Antibody side chains against an Sm ribonucleo-like protein

This site on an Sm ribonucleo-like protein from Acidobacteriota scatters charged and amide side chains among a few nonpolar ones, across helix, strands and loops. Water already serves the polar groups well, so a binder must repay the cost of displacing it.

Target sequence: MPEAIVPPKPGGKGGTRAPEQTFEETRYLRQLIENQTPVRVRLSNNEEVVGVVEYYDTSFIRITRDGAPNLFIFKHDIKYLIEDGS

Starting antibody Fv: VH: EVQLLESGGGLVQPGGSLRLSCAASGFTDDDYRDSWVRQAPGKGLEWVSSIWLALGSIYYADSVKGRFTISRDNSKNTLYLQMNSLRAEDTAVYYCARDYRSGGAAYQLEQVWGQGTTVTVSS VL: QAVLTQPASLSASPGASASLTCTLRSGISVGKHFIYWYQQKPGSPPQYLLRYFSDSLKQQGSGVPSRFSGSKDASANAGILLISGLQSEDEADYYCMITHNNRQVFGGGTKLTVL

Computed backbone of the complex, before any changes:
Amino acid sequence: MPEAIVPPKPGGKGGTRAPEQTFEETRYLRQLIENQTPVRVRLSNNEEVVGVVEYYDTSFIRITRDGAPNLFIFKHDIKYLIEDGS
Amino acid sequence: EVQLLESGGGLVQPGGSLRLSCAASGFTDDDYRDSWVRQAPGKGLEWVSSIWLALGSIYYADSVKGRFTISRDNSKNTLYLQMNSLRAEDTAVYYCARDYRSGGAAYQLEQVWGQGTTVTVSS
Amino acid sequence: QAVLTQPASLSASPGASASLTCTLRSGISVGKHFIYWYQQKPGSPPQYLLRYFSDSLKQQGSGVPSRFSGSKDASANAGILLISGLQSEDEADYYCMITHNNRQVFGGGTKLTVL
Repeated sequence: MPEAIVPPKPGGKGGTRAPEQTFEETRYLRQLIENQTPVRVRLSNNEEVVGVVEYYDTSFIRITRDGAPNLFIFKHDIKYLIEDGS
Repeated sequence: EVQLLESGGGLVQPGGSLRLSCAASGFTDDDYRDSWVRQAPGKGLEWVSSIWLALGSIYYADSVKGRFTISRDNSKNTLYLQMNSLRAEDTAVYYCARDYRSGGAAYQLEQVWGQGTTVTVSS
Repeated sequence: QAVLTQPASLSASPGASASLTCTLRSGISVGKHFIYWYQQKPGSPPQYLLRYFSDSLKQQGSGVPSRFSGSKDASANAGILLISGLQSEDEADYYCMITHNNRQVFGGGTKLTVL
């Protein structure tokens, strides 16, 4: 029965929260950079970017492309990222 | 123009130590990968170690792991290779190399190598 | 089994083309790697020429003539360095390299002779 009545309860005693991050994103981005793995990035506007991740922080990634300026892509504009290659 | 210059090579007995230096000049970017690559006489290229400046990650070839230590002094723009417990098979010309970005409207990956410094490990 | 295999030597005539191969070991797909190429002349350090992933993702080193180009042969699992219009100064050793498991791995090198 979907009875959503009560507002969220405040944090309680013994309520240890899960870590806000697991470092899986950071580890993955690091591997992409260090192996120079080409990626395809699908943006929220449905455009596709192909290139190599060279830098990241909490908010964006930087992609190098052939013959074009590097892009700073904000992570919240990414629908998905896949590794390129056959 | 960008330049790398190695120094610190020489003759050393087995079990000895040397520290190689690689002085960098003319670079404007700060997201570099620095590497040491060696070449034994009459042989091919063998990667030794790399350090990622911004990421801080360090990697070693299995043949040198535990004996060699790569490091950087950013204030001197200098890369180091501390080599301990040297063996005859470590005899080689040691090159430093840097991956960097050239400036301009479209950044391109570039790589520059130093001229090398010779290490001879012999009794 | 070596990670990268190159033929030890290759000869070609001035003005002709040379095709240098760099074969990846079984289990490592050429389609997933940049192939880096280097030229080394006697008594000199290696010089970066280019890297190739695909026709849409490749870089040429500064000052490297356009007659040097990269490609791949997927059926042979190999990277290829093509040198067209061979000149006597192209006589050198040529190395390929990939990054694999965060390590740089070089091929054994090919000595190109221009006769």

All structures and effects here come from a prediction model, not from measurement, and real binding may differ. Binder residues are marked HC (heavy chain) or LC (light chain) and numbered sequentially along each chain; unmarked residues are the target's. Each mutant is compared with the reference, the best design so far. Initially that is the starting design, where HC W52 rests against E34 and LC T99 against E34 and N35.

HC Y59H replaces a CDR-H2 tyrosine that has no steady contact with the target. The predicted effect is negative, and tyrosine stays. The mutant cannot be placed reliably on the target, so contacts offer no explanation.

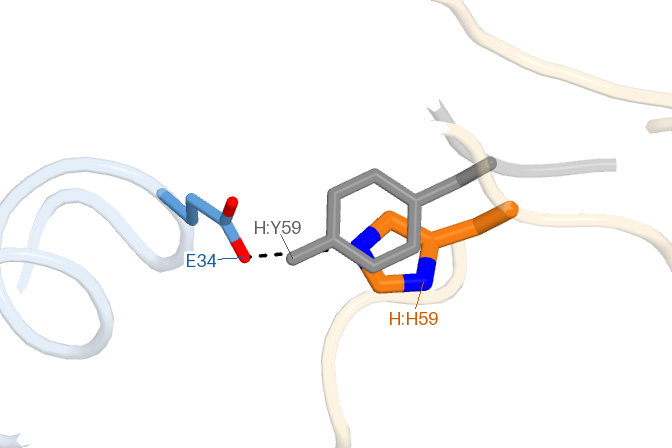
HC Y59H beside E34, with the old side chain gray, the new one orange and target residues blue. Only one of the repeated predictions is pictured each time, with dashes for its possible hydrogen bonds; the discussion ignores those that don't recur across predictions.

HC A105G removes a methyl group from a CDR-H3 residue with no lasting target contact. It is predicted to be neutral and is not kept. The binder shifts its position, but glycine finds no partner either.

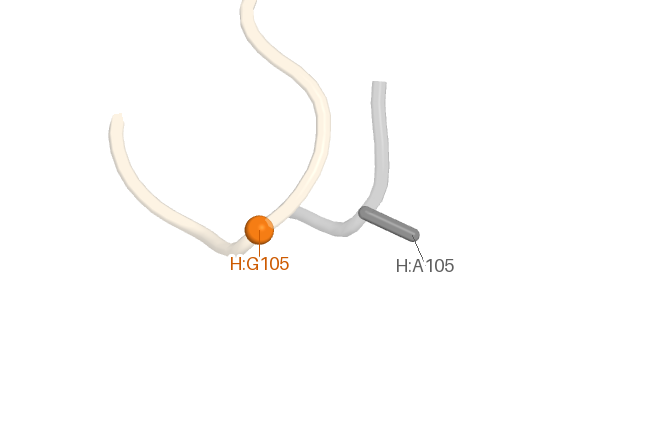
HC A105G, with the old binder laid onto the new pose and no target residue close enough to draw.

HC S57W puts a bulky indole in place of a CDR-H2 serine that lacks a consistent partner. The change is computed to be unfavorable and is dropped. No trustworthy pose emerges, so crowding is only a possible cause.

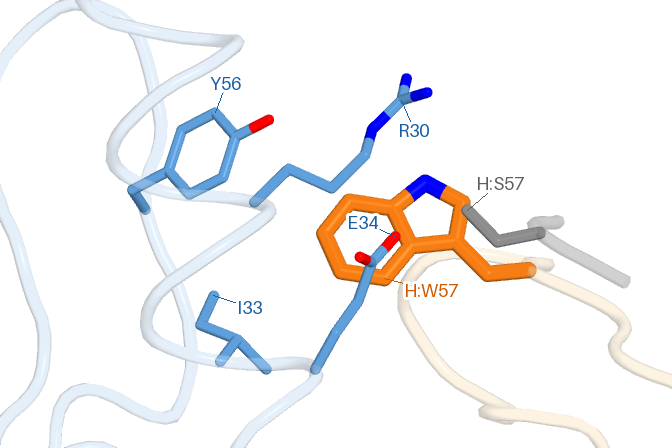
HC S57W with R30, I33, E34 and Y56.

HC S57E exchanges the same unengaged serine for an acid. This mutant is a poorer predicted binder, so serine remains. Its placement is again uncertain, but two such different substitutes suggest that the position prefers something small.

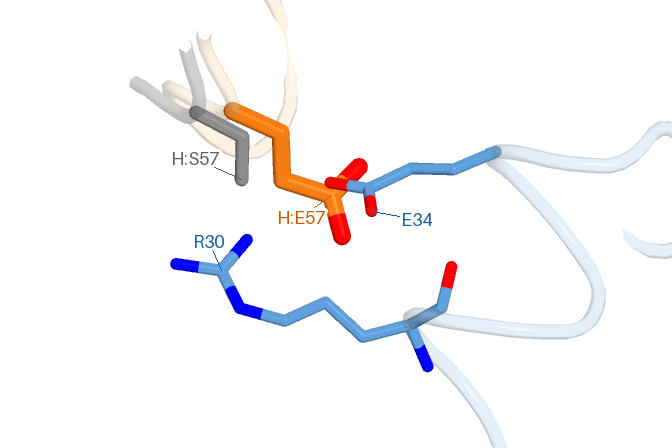
HC S57E laid onto the earlier design's pose, with R30 and E34.

LC T99Y enlarges the CDR-L3 threonine that lies against E34 and N35. The modelled interaction gets stronger, and this mutant becomes the reference. The binder settles differently, with tyrosine against N35 and Q36. A broad ring probably covers these flat amides at the helix end better than threonine can, though the shift itself may contribute.

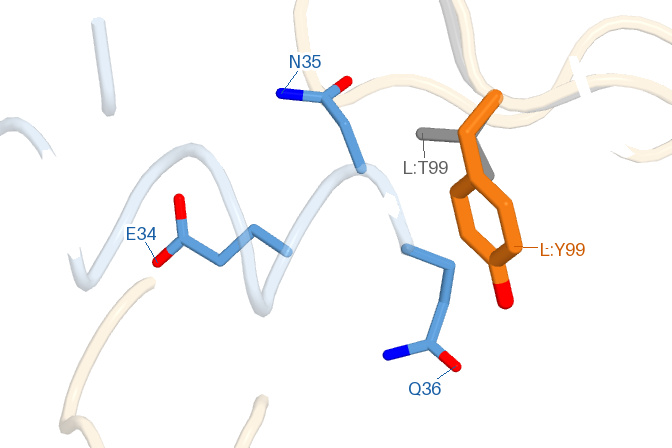
LC T99Y with E34, N35 and Q36, the old binder laid onto the new pose.

LC D55E lengthens a CDR-L2 acid that makes no stable target contact. The predicted effect is negligible, and the reference stands. Glutamate keeps the charge and likewise stays unengaged.

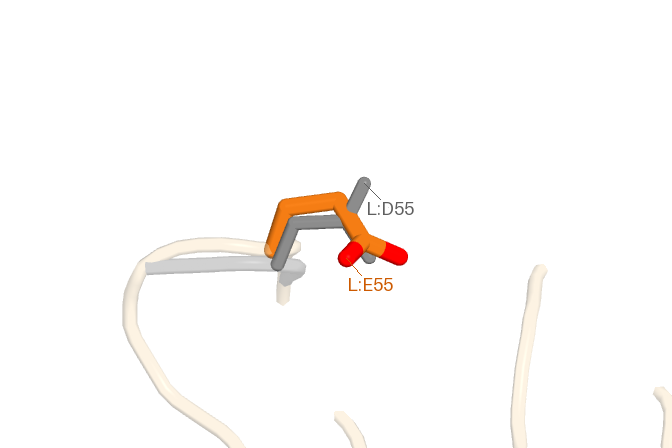
LC D55E, with no target residue near enough to show.

HC A54R places a long, positive side chain where a CDR-H2 alanine has no regular partner. It is predicted to be beneficial and is carried forward. Arginine lies against Y55, and neighboring HC L55 gains contact with R30. Reach is a likely reason, since arginine spans a gap that alanine cannot, and its flat guanidinium group generally suits aromatic rings.

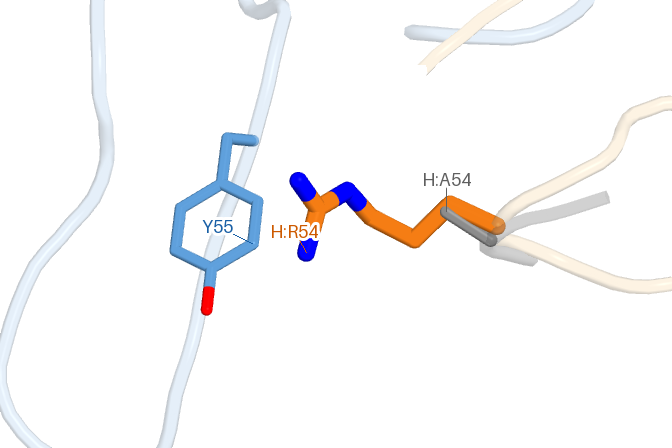
HC A54R with Y55.

LC F53H alters a CDR-L2 ring that sits against P38 and D84. The change is computed to be favorable and joins the reference. Histidine keeps both contacts and adds a hydrogen bond to D84. Elsewhere, HC R54 gains a hydrogen bond to the E54 backbone, and LC L57 meets D66. A compact, polar ring plausibly suits a spot shared by a proline and a carboxylate.

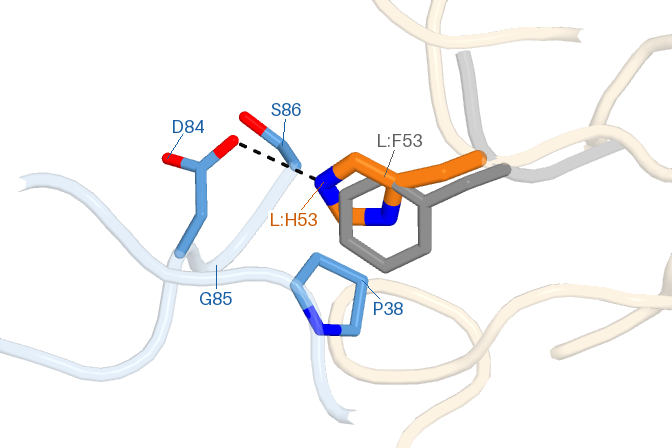
LC F53H with P38, D84, G85 and S86.

HC Y107E replaces a CDR-H3 tyrosine that leans on E54 and T64 and shares a backbone-to-backbone hydrogen bond with G67. The modelled interaction is about as strong as before, and tyrosine stays. Glutamate only grazes R65 and N70, and HC R54 loses its bond to E54. Apparently the lost contacts matter little or are compensated.

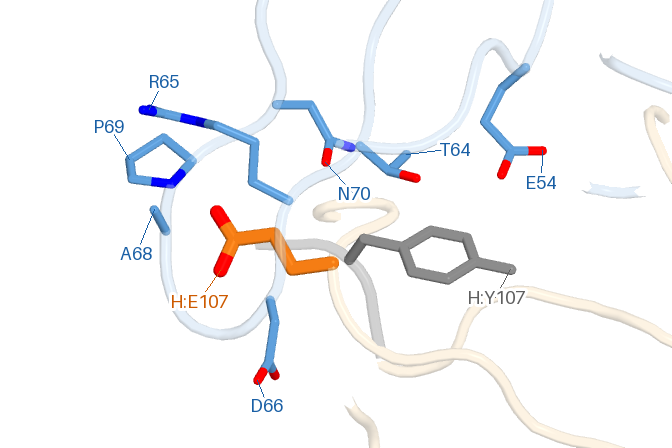
HC Y107E with E54, T64, R65, D66, A68, P69 and N70.

LC L57H swaps the CDR-L2 leucine nestled against P38, G51 and D66 for a polar ring. It is predicted to be strongly deleterious and is discarded. Histidine touches P38, V50, G51 and D84 and hydrogen bonds to D84, whose backbone also bonds to LC H53. However, the position loses D66, HC R54 loses its E54 bond, and HC Y107 leaves E54 and T64. The ring may disturb the seating of both chains more than the new bonds repay.

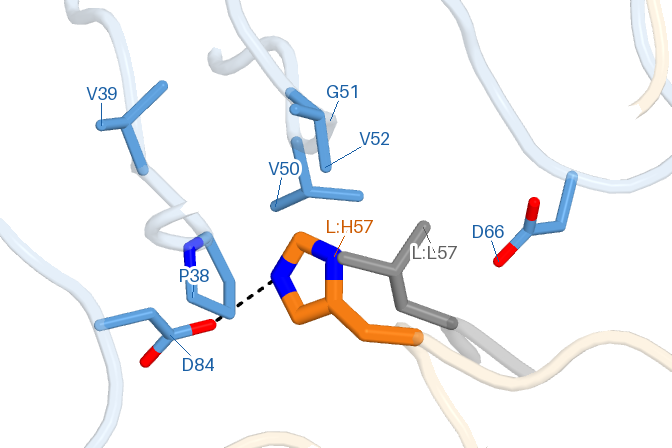
LC L57H with P38, V39, V50, G51, V52, D66 and D84.

HC Y107M substitutes a flexible, nonpolar chain for the tyrosine contacting E54, T64 and G67. The change is computed to be neutral, leaving the reference as it is. Methionine merely brushes N70, which suggests that the aromatic ring is dispensable.

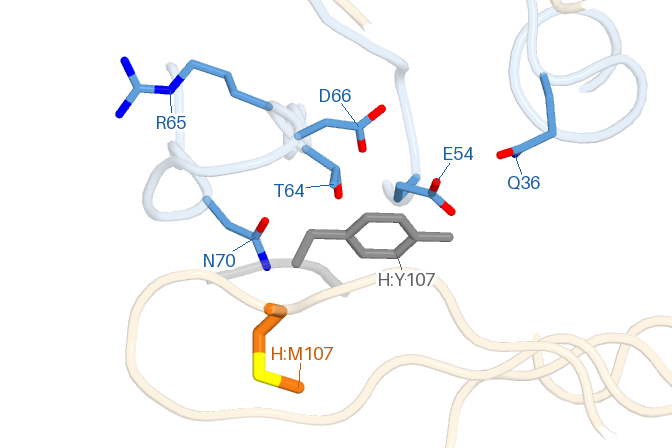
HC Y107M with Q36, E54, T64, R65, D66 and N70.

LC G31T adds a side chain to a CDR-L1 glycine that lightly touches D84, G85 and S86. The mutant is neither a better nor a poorer predicted binder, so glycine remains. Threonine rests on G85 and hydrogen bonds to its backbone, while the bond from HC R54 to E54 disappears. Gain and loss may cancel, or both may be small.

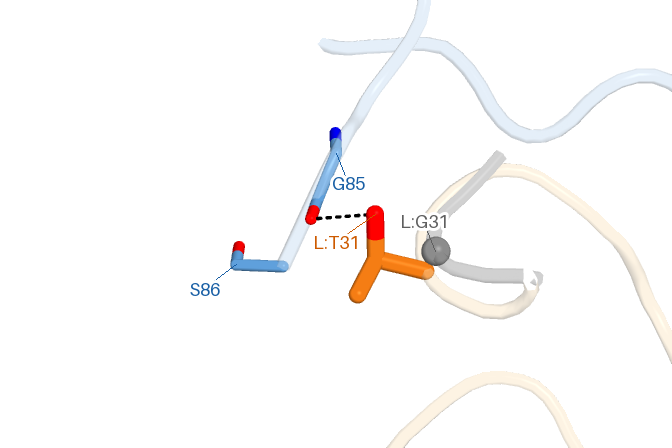
LC G31T with G85 and S86.

HC Y107A cuts the tyrosine that meets E54, T64 and G67 back to a methyl group. The predicted effect is neutral, and the change is not adopted. Alanine skims T64 and N70, LC L57 gains V50, and HC R54 loses its E54 bond. With acidic, nonpolar and tiny substitutes all tolerated, this side chain seems to contribute little.

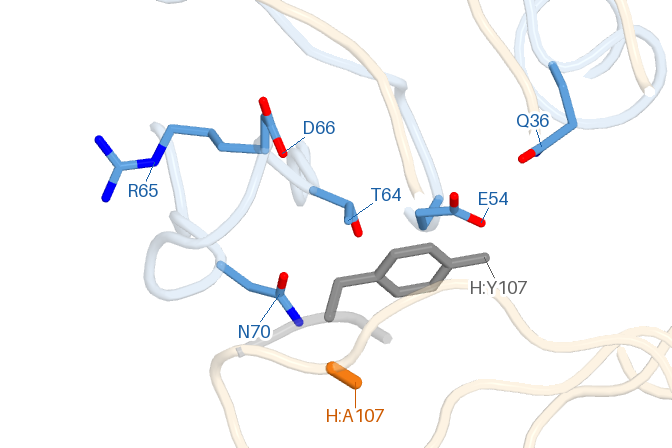
HC Y107A with Q36, E54, T64, R65, D66 and N70.

LC R103E reverses the charge of a CDR-L3 residue without a persistent target contact. The modelled interaction is essentially unchanged, as is the reference. Glutamate also finds no partner, so the position is probably too remote for its charge to matter.

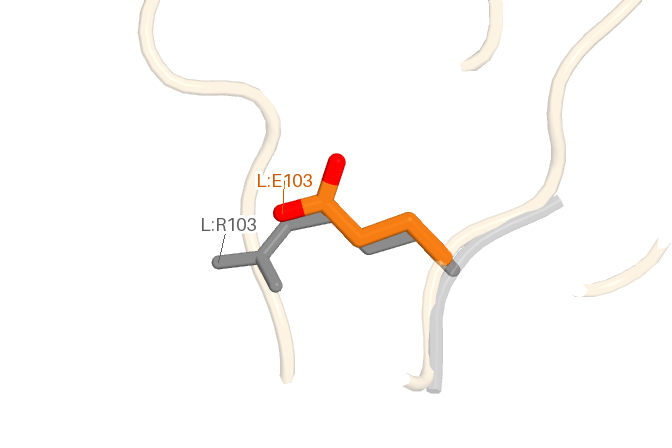
LC R103E, with no target residue within drawing distance.

LC H53Y enlarges the histidine that lies against P38 and D84 and hydrogen bonds to the latter. The modelled interaction gets weaker, and histidine is retained. Tyrosine preserves those contacts and adds a bond to the G85 backbone, while HC R54 loses its E54 bond. Neutral mutants lose that bond too, so contacts alone do not explain the result. Since histidine outperforms both phenylalanine and tyrosine, its smaller ring may simply fit better.

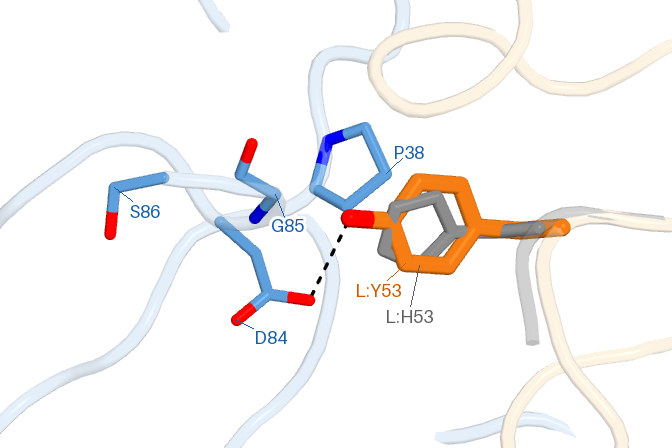
LC H53Y with P38, D84, G85 and S86.

LC L57N puts an amide of similar size in place of the leucine touching P38, G51 and D66. The result is a much poorer predicted binder, and leucine stays. Asparagine contacts V50 and G51 and bonds to the G51 backbone, but gives up P38 and D66. LC H53 trades its bond to the D84 side chain for one to the backbone, and E54 loses both its HC R54 bond and its HC Y107 contact. The two polar replacements together suggest that leucine's nonpolar surface helps seat the binder.

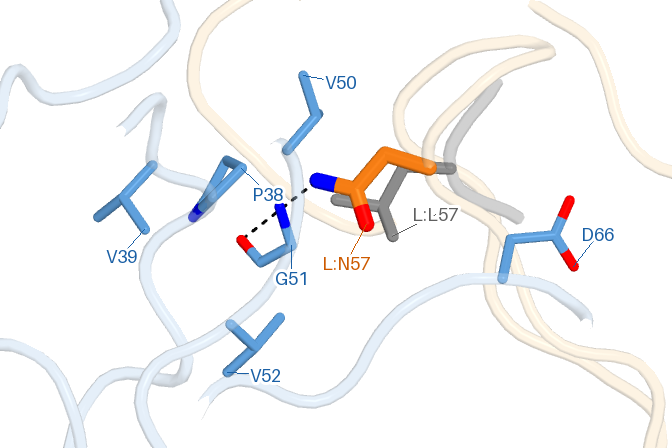
LC L57N with P38, V39, V50, G51, V52 and D66.

The best design overall combines LC T99Y, HC A54R and LC F53H. It is a far better predicted binder than the start, although its modelled interface carries only moderate confidence.

Final sequence: VH: EVQLLESGGGLVQPGGSLRLSCAASGFTDDDYRDSWVRQAPGKGLEWVSSIWLRLGSIYYADSVKGRFTISRDNSKNTLYLQMNSLRAEDTAVYYCARDYRSGGAAYQLEQVWGQGTTVTVSS VL: QAVLTQPASLSASPGASASLTCTLRSGISVGKHFIYWYQQKPGSPPQYLLRYHSDSLKQQGSGVPSRFSGSKDASANAGILLISGLQSEDEADYYCMIYHNNRQVFGGGTKLTVL

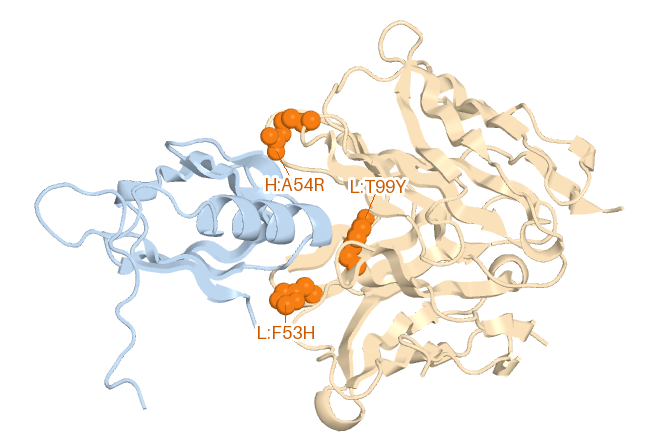
The final complex, with the target pale blue, the binder pale orange and the side chains that differ from the start as orange spheres.

Against this target, the predictions favor a broad ring at LC 99 over N35 and Q36, a long side chain such as arginine at HC 54 reaching Y55, a compact polar ring at LC 53 beside P38 and D84, and nonpolar leucine at LC 57 against P38, G51 and D66. They also favor keeping HC S57 and HC Y59, which both hydrogen bond to E34 in the final model. Around these, HC W52 and HC L55 cover I33 and E34, LC F34 covers P38 and V52, and LC R51 forms a salt bridge with D66, though no mutant tests them.

The predictions leave latitude at HC 107 and are indifferent to the changes tried at HC 105, LC 31, LC 55 and LC 103. They argue against polar residues at LC 57, larger rings at LC 53, bulky or acidic residues at HC 57 and histidine at HC 59. Even on this polar surface, they favor a side chain that fits over one that merely adds a hydrogen bond.